The target is a putative TrmH family tRNA/rRNA methyltransferase from Peptostreptococcaceae.

Target sequence: MTDENRFVLILDRIQDPGNMGTIIRSAHAAGVDAIVALKGCVDVYNPKVIRSTMGSIFDMNIIHTTQEEALRVLKLKNFDIVSSYLDTNNYYNTVEYNYKTALVIGNEANGINEELVSKSDVLVKIPIYGKAESLNAAISSAILMYEIKKYLV

Starting nanobody, numbered sequentially along the chain: QVQLQESGGGLVQAGDSLRLSCTTSGSTFSDLSVGWFRQAPGEEREFGASISRRGSTNYADSVKGRFTISRDNAKNTVYLQMNSLKAEDTAVYYCAALEYDDDDGEEPDLYWGQGTQVTVSS

Modelled complex:
């Protein structure tokens, strides 16, 4: 991450290669400055991941690091940490996002680990109007990225 | 079938420069986007630099300002110029290519080279 970055994506244990590829492709389209793949993510250079990005992976700045180091750098560079979390009263489209935002997307089955949740400045949810319990991680990330991007232009 | 051959690796001292080459065959070179990746012992493979079919470049933060990627379409070759090398740059360096087919919007095909060792001693 550099001092010029305004919008970064933090991936906590994204393990499905298709989800990872779709997230990377969506982040590139949304103008995310850097992706931080925390330890425990699927290998982003796995052939299925690379194919699913439709080539976007060669255009993205992807950083591999630990959660501890990522949190240290985010605080140092004054990022507002936004996490997707079901146990919140904040709908994603009711929040005014900061000019320096780090969006956290969590593990497909288990969500975002508790330390990341506790260190988050804002917890948001996407309302589900149907019978499903949750959205796919890649779809959730795309919805959130484009909402946040509205505040960074 | 795209084939990639890396060359130019070796042992150098910290502060030195080294140029890697990735020569391609088996496809139209203008249809390839090419990247350089590296893997240090015990680490995950990491992105270093890429150059698109049209010459647009992208760099990882760890190498930006020190490494330069370029392509020579006449020689079907992509170069990685590595300046101000550090011990942390020690790794196997892999060339990778994405081959695009513009007929039907298919996902591009991925090909890897065999890798070339770069060792930077302090």
């Amino acid at each position: 991450m550099t001092d010029e970055n305004r919008f970064v994506l933090i991936l906590d244990r994204i393990q499905d290669p298709g989800n990872m590829g779709t997230i990377i492709r969506s982040a590139h389209a949304a103008g995310v400055d850097a992706i931080v793949a925390l330890k425990g993510c699927v290998d982003v250079y796995n052939p299925k991941v690379i194919r699913s990005t439709m080539g976007s992976i060669f255009d993205m700045n992807i950083i591999h690091t630990t959660q501890e180091e990522a949190l240290r750098v985010l605080k140092l560079k004054n990022f507002d940490i936004v996490s997707s979390y079901l146990d919140t009263n904040n709908y994603y489209n009711t929040v005014e996002y900061n000019y320096k935002t780090a969006l956290v997307i969590g593990n497909e089955a288990n969500g975002i680990n508790e330390e990341l949740v506790s260190k988050s400045d804002v917890l948001v949810k996407i309302p589900i109007y149907g019978k499903a319990e949750s959205l796919n991680a890649a779809i959730s990330s795309a919805i959130l990225m484009y909402e946040i991007k509205k505040y960074l232009v | 079938q795209v084939q990639l051959q890396e060359s130019g690796g070796g042992l150098v001292q910290a502060g030195d420069s080294l140029r890697l080459s990735c020569t391609t065959s088996g496809s139209t070179f203008s249809d390839l986007s090419v990247g350089w990746f590296r893997q240090a012992p015990g680490e995950e493979r990491e992105f270093g630099a890429s150059i698109s079919r049209r010459g647009s470049t992208n760099y990882a933060d760890s190498v930006k300002g020190r490494f330069t990627i370029s392509r020579d379409n006449a020689k079907n070759t992509v170069y990685l110029q590595m300046n101000s090398l550090k011990a942390e740059d020690t790794a196997v360096y892999y060339c990778a290519a994405l081959e695009y087919d513009d007929d039907d919007g298919e996902e591009p095909d991925l090909y890897w080279g065999q890798g070339t060792q770069v060792t930077v001693s302090s």

Every structure and effect described here comes from a computed prediction of the interface, and none is measured.

The first variant combines Leu98Ile and Leu110Asn in the binder's CDR3, and there is reason to expect that they make binding weaker. One swap moves a branch closer to the backbone, and the other trades a hydrophobic side chain for an amide. Neither the starting nanobody nor the variant can be placed reliably on the target, so no contact explains the loss. The starting design remains the parent sequence.

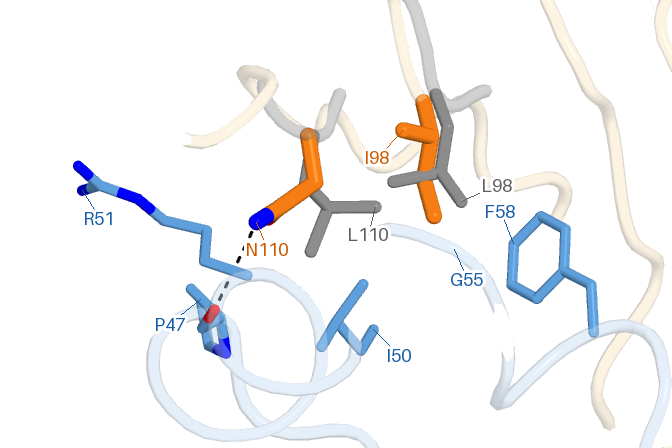
Leu98Ile and Leu110Asn, with old side chains in gray, new ones in orange, and target Pro47, Ile50, Arg51 and Phe58 in blue. Here and below, any dashes link polar atoms that lie close in one sampled model; the discussion ignores those that don't recur across predictions.

With Val34Trp in CDR1 and Leu110Tyr in CDR3, predicted affinity is lower than that of the parent sequence. Both swaps put an aromatic ring where a smaller aliphatic group stood. The binding geometry is still uncertain, which leaves open whether either ring gets in the way, and both are dropped.

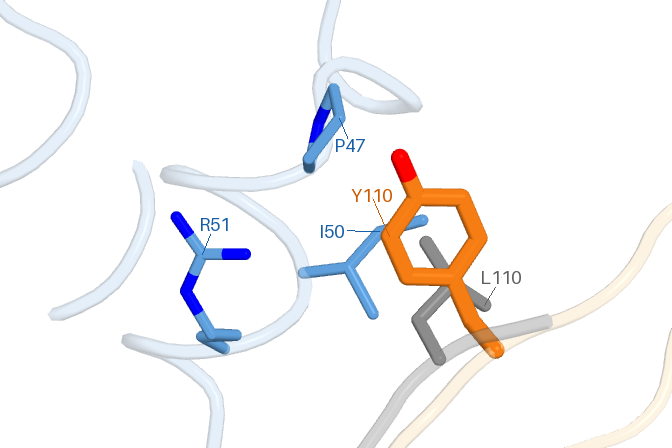
Leu110Tyr, shown with target Pro47, Ile50 and Arg51.

Taken as a pair, Asn58Ala in CDR2 and Glu107Tyr in CDR3 appear binding-neutral in the prediction. Removing an amide and exchanging a negative charge for a ring leaves the nanobody without a dependable placement, and the parent sequence stands.

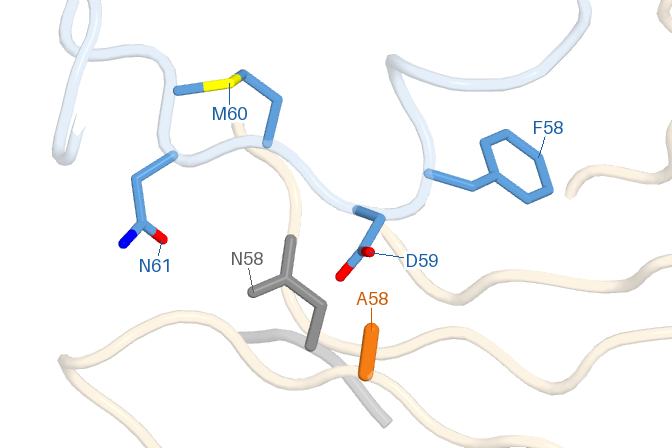
Asn58Ala, shown with target Phe58, Asp59, Met60 and Asn61.

If the binder undergoes Tyr59Arg in CDR2 and Leu110Asn in CDR3, its complex is expected to form less readily. Both positions become more polar, but there are no trustworthy contacts to interpret. Leu110Asn has now been rejected twice, each time with a partner that could be responsible.

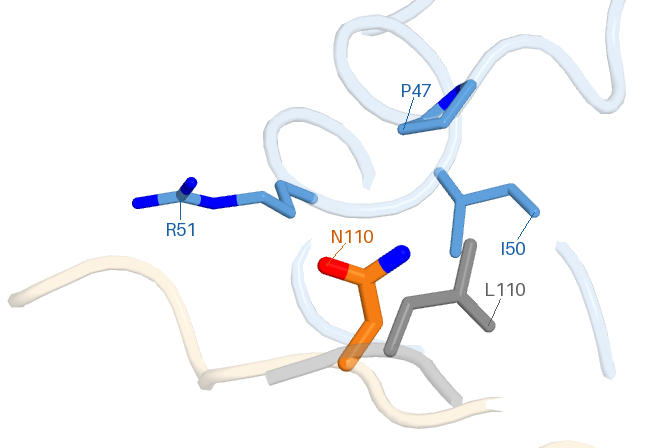
Leu110Asn, shown with target Pro47, Ile50 and Arg51.

If we introduce Gly35Asn in CDR1 and Tyr100Arg in CDR3, we see looser predicted binding. The first adds a side chain where there was none, and the second replaces an aromatic ring with a flexible cation. The complex is too uncertain to tell their effects apart, and neither is kept.

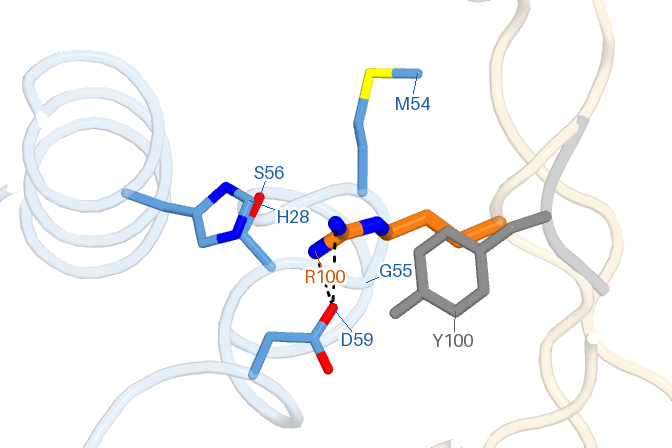
Tyr100Arg with target His28, Met54, Gly55 and Asp59, the old binder laid onto the new pose.

For Gly35Tyr in CDR1 with Asn58Gly in CDR2, there is reason to expect weaker binding. One position gains bulk while the other loses its side chain and gains backbone freedom. Again no credible arrangement on the target emerges, and the parent sequence is unchanged.

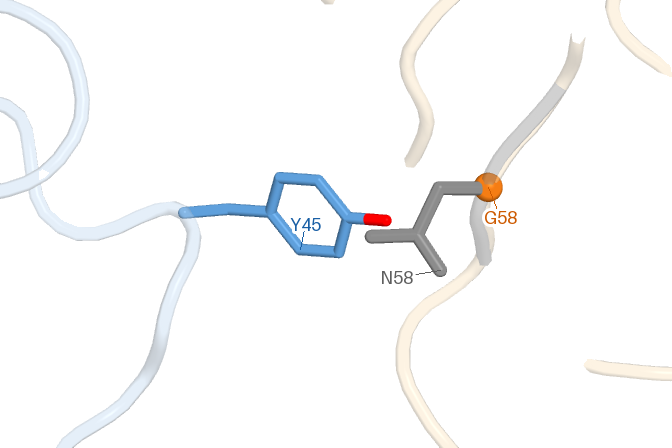
Asn58Gly with target Tyr45, the old binder laid onto the new pose.

The variant carrying Tyr100Thr and Gly105Ala, both in CDR3, has a predicted affinity similar to that of the parent sequence. Shrinking one side chain and adding a methyl group further along the loop does not settle how the binder sits. The swaps are set aside.

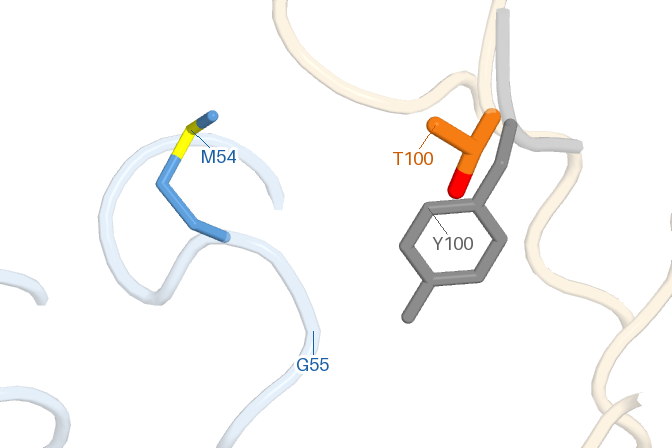
Tyr100Thr, shown with target Met54 and Gly55.

Taken together, Val34Met in CDR1 and Asp102Glu in CDR3 appear to leave modelled binding about where it was. Each lengthens a side chain while preserving its character, hydrophobic in one case and acidic in the other. The interface stays undefined, and neither swap is adopted.

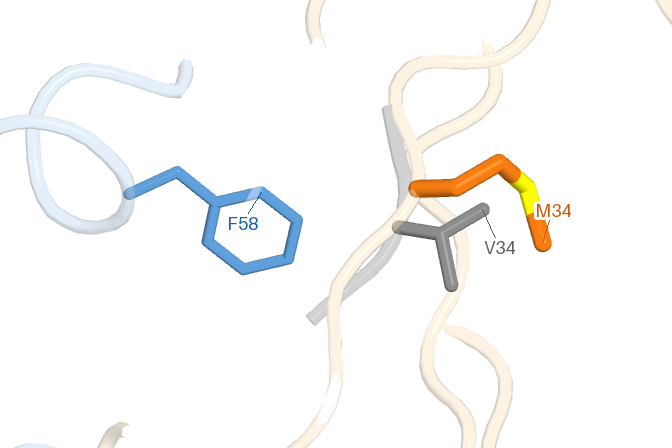
Val34Met, shown with target Phe58.

If the binder undergoes Ser33Asp in CDR1 and Ser50Gly in CDR2, the complex is predicted to form more readily. The nanobody now has a well-defined position, with its Asp33 resting against target Phe58 and its Gly50 just grazing the same residue. Removing the serine side chain at binder position 50 may make room for the target's ring, although the two swaps cannot be credited separately. This variant becomes the parent sequence.

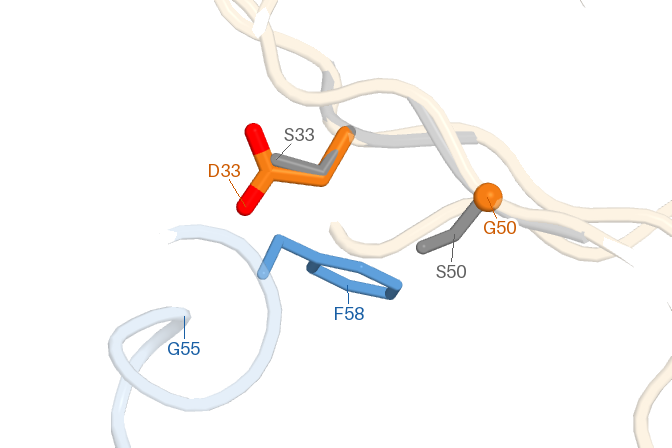
Ser50Gly and Ser33Asp with target Gly55 and Phe58, the old binder laid onto the new pose.

If we introduce Asp109Arg and Leu110Ala into CDR3, the prediction is looser binding. In the parent sequence, Asp109 brushes target Arg51, and Leu110 lies against target Pro47 and Arg51. The variant can no longer be placed with confidence. Bringing a positive charge near the target's arginine could be costly, as could stripping away the leucine's nonpolar surface. Both swaps are discarded.

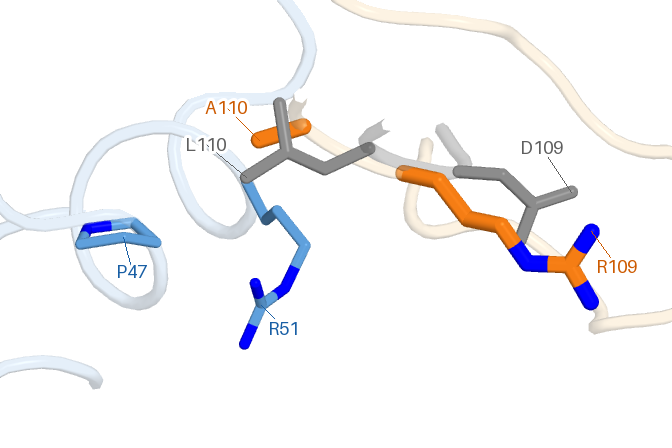
Leu110Ala and Asp109Arg, shown with target Pro47 and Arg51.

There is reason to expect that Leu98Phe and Glu106Arg, both in CDR3, make binding much stronger. Binder Leu98 contacts target Ile50 and Phe58, whereas Phe98 lies against target Ile50 and Arg51. A flat ring plausibly suits this helical patch, since it can cover both a branched hydrocarbon and the long side chain of an arginine. Binder position 106 only skims target Met54 with either charge.

The interface also shifts elsewhere. Binder Phe37 meets target Pro47, binder Ser52 meets target Phe58, and binder Asn58 forms a hydrogen bond to target Tyr45. Meanwhile, target Met54 loses a backbone hydrogen bond with binder Tyr100 and its packing with binder Pro108. Both swaps enter the parent sequence.

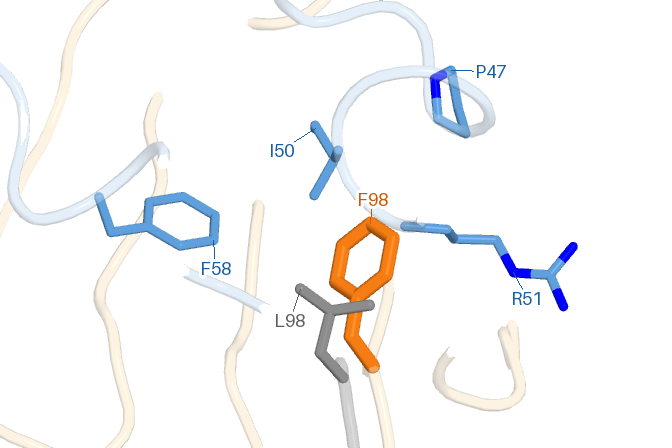
Leu98Phe, shown with target Pro47, Ile50, Arg51 and Phe58.

With Ser56Thr in CDR2 and Phe98Leu in CDR3, predicted affinity is far lower than that of the parent sequence. Binder Thr56 keeps the serine's hydrogen bond to target Asp59 and adds packing there, while Leu98 returns from target Arg51 to Phe58. The earlier contacts with target Met54 reappear and binder Leu110 meets target Pro47, but binder Phe37 leaves that proline and binder Asn58 lets go of target Tyr45. This partial reversal suggests that the ring at position 98 supports the wider interface, though the threonine may share the blame. The parent sequence keeps Ser56 and Phe98.

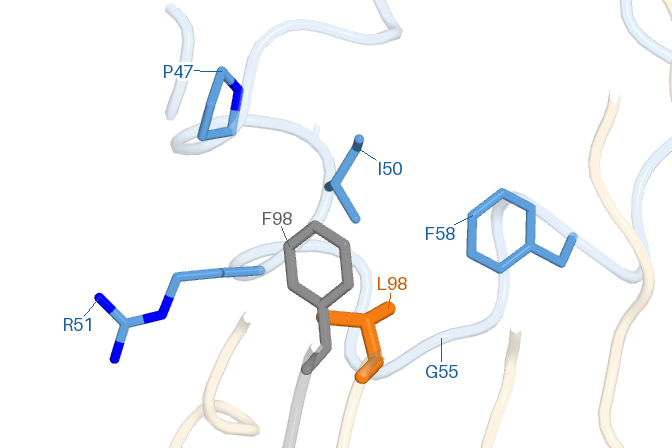
Phe98Leu, shown with target Pro47, Ile50, Arg51 and Phe58.

Taken jointly, the CDR2 swaps Gly50Ser and Ser56Asn appear to disfavor predicted binding strongly. The restored serine presses against target Phe58, which glycine hardly reaches, and binder position 56 now bonds to the backbone of target Asp59 instead of its side chain. Binder Phe37 moves from target Pro47 to Ile50, binder Ser52 leaves target Phe58, and binder Asn58 loses its bond to target Tyr45. The result fits the idea that the target's phenylalanine needs space beside binder position 50, although Asn56 may also contribute. Neither swap is retained.

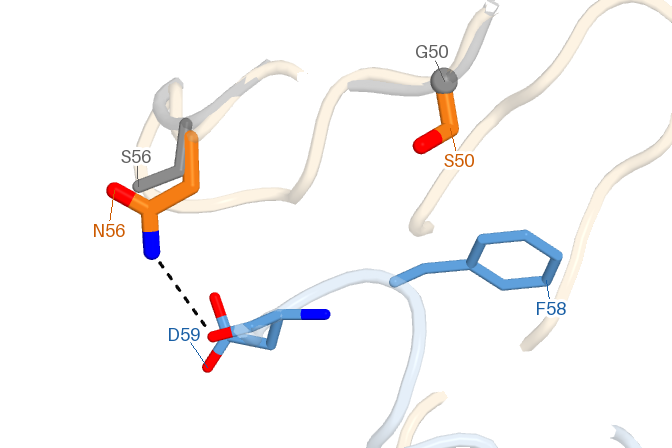
Ser56Asn and Gly50Ser with target Phe58 and Asp59, the old binder laid onto the new pose.

If the binder undergoes Asn58Arg in CDR2 and Asp104Ser in CDR3, its complex is expected to form more readily. Like the asparagine, binder Arg58 lies against target Tyr45 and Phe58 and bonds to the backbone of target Ile57 and Met60. It gives up the hydrogen bond to Tyr45 and adds one to the backbone of Phe58. Binder Ser56 also moves its bond from target Asp59 to that backbone. Arginine's reach and multiple donors probably suit this run of carbonyl groups. Binder position 104 has no lasting contact before or after, yet an effect of removing its charge cannot be excluded. Both swaps join the parent sequence.

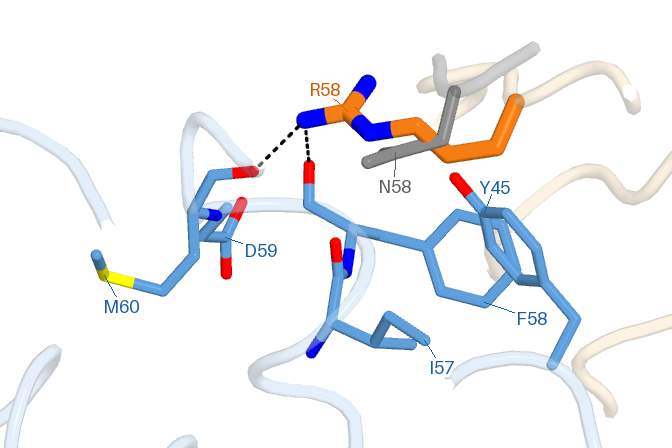
Asn58Arg, shown with target Tyr45, Ile57, Phe58, Asp59 and Met60.

If we introduce Ala96Met and Glu107Pro into CDR3, we see looser modelled binding. Binder Glu107 lies along target Arg51, Ser52 and Met54 and forms a hydrogen bond to that serine. Proline keeps the other two contacts but loses the serine entirely. Binder Met96 only just reaches target Ile50, where alanine has no stable contact. New interactions, including a salt bridge from binder Arg53 to target Asp59, come with losses at binder Phe37, Ser52 and Ser56. The missing hydrogen bond, a stiffer loop or the methionine's bulk could each matter, and the variant is dropped.

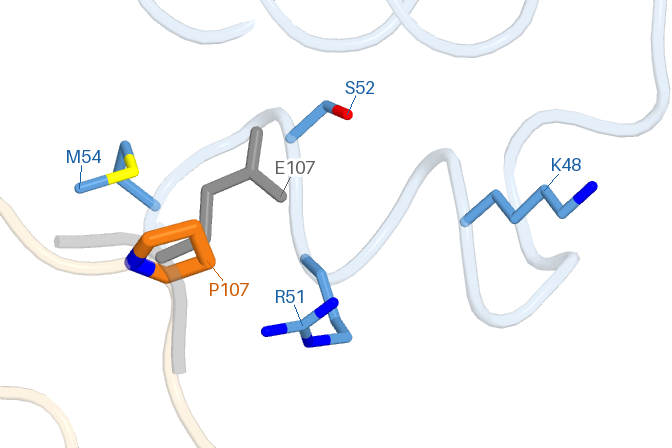
Glu107Pro, shown with target Lys48, Arg51, Ser52 and Met54.

For Arg58Asn in CDR2 with Asp103Arg in CDR3, there is reason to expect weaker binding. Binder Asn58 recovers its hydrogen bond to target Tyr45 but loses those to the backbone of target Phe58 and Met60, and binder Ser56 turns back to target Asp59. Neither residue at binder position 103 makes a persistent contact. The comparison again points toward arginine at binder position 58 without isolating it, and the parent sequence is retained.

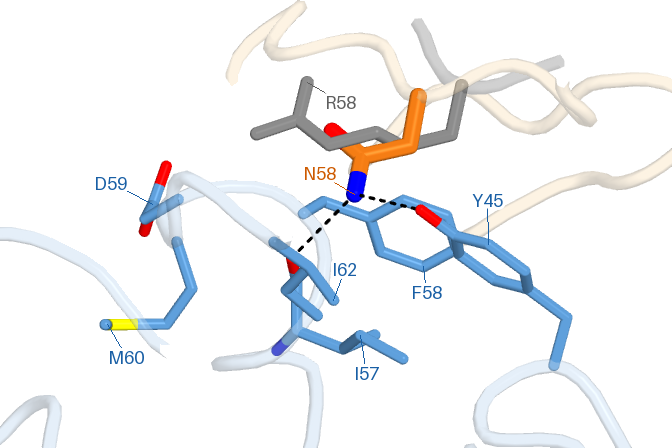
Arg58Asn, shown with target Tyr45, Ile57, Phe58, Asp59 and Met60.

The best design overall carries Ser33Asp, Ser50Gly, Asn58Arg, Leu98Phe, Asp104Ser and Glu106Arg, and is predicted to bind far better than the starting nanobody, with a confidently modelled interface.

Its sequence is: QVQLQESGGGLVQAGDSLRLSCTTSGSTFSDLDVGWFRQAPGEEREFGAGISRRGSTRYADSVKGRFTISRDNAKNTVYLQMNSLKAEDTAVYYCAAFEYDDDSGREPDLYWGQGTQVTVSS

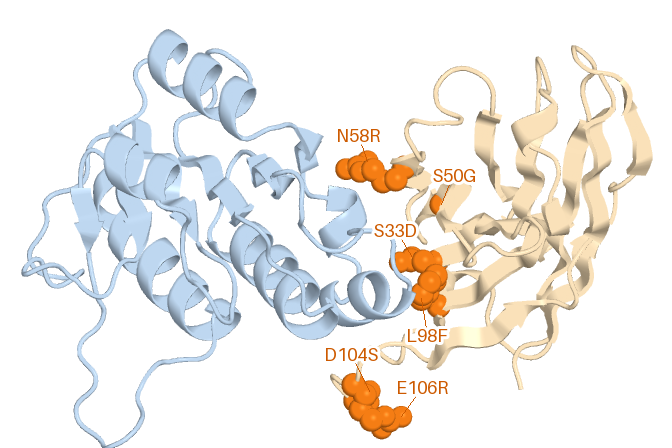
The final complex, with the target in pale blue, the binder in pale orange and side chains that differ from the start as orange spheres.

The predictions favor a binder that surrounds target Phe58 without crowding it. Binder Asp33, Ser52 and Arg58 supply the contacts, and glycine at position 50 appears to supply the room. Binder position 58 seems best filled by a long hydrogen-bond donor that reaches the backbone of target Ile57, Phe58 and Met60. Around it, binder Ser56 adds another bond to that backbone, Arg54 forms a salt bridge with target Asp59, and framework Phe47 lies against target Tyr45.

Along the target helix bearing Pro47, Ile50 and Arg51, the predictions favor aromatic side chains: binder Phe98 against the isoleucine and arginine, and framework Phe37 and Trp112 against the proline. CDR3 completes the interface with Tyr100 at target Met54 and Gly55, Pro108 at target Arg51, and Glu107 as a hydrogen-bond partner for target Ser52. Binder Ser104 and Arg106 have no evident role in these contacts.

The changes to avoid in the binder appear to be returning to serine at 50, asparagine at 58 or leucine at 98, enlarging Ser56, placing proline at 107, and combining a positive charge at 109 with a shortened side chain at 110. Because every variant carries two swaps, each preference at a single position remains an inference.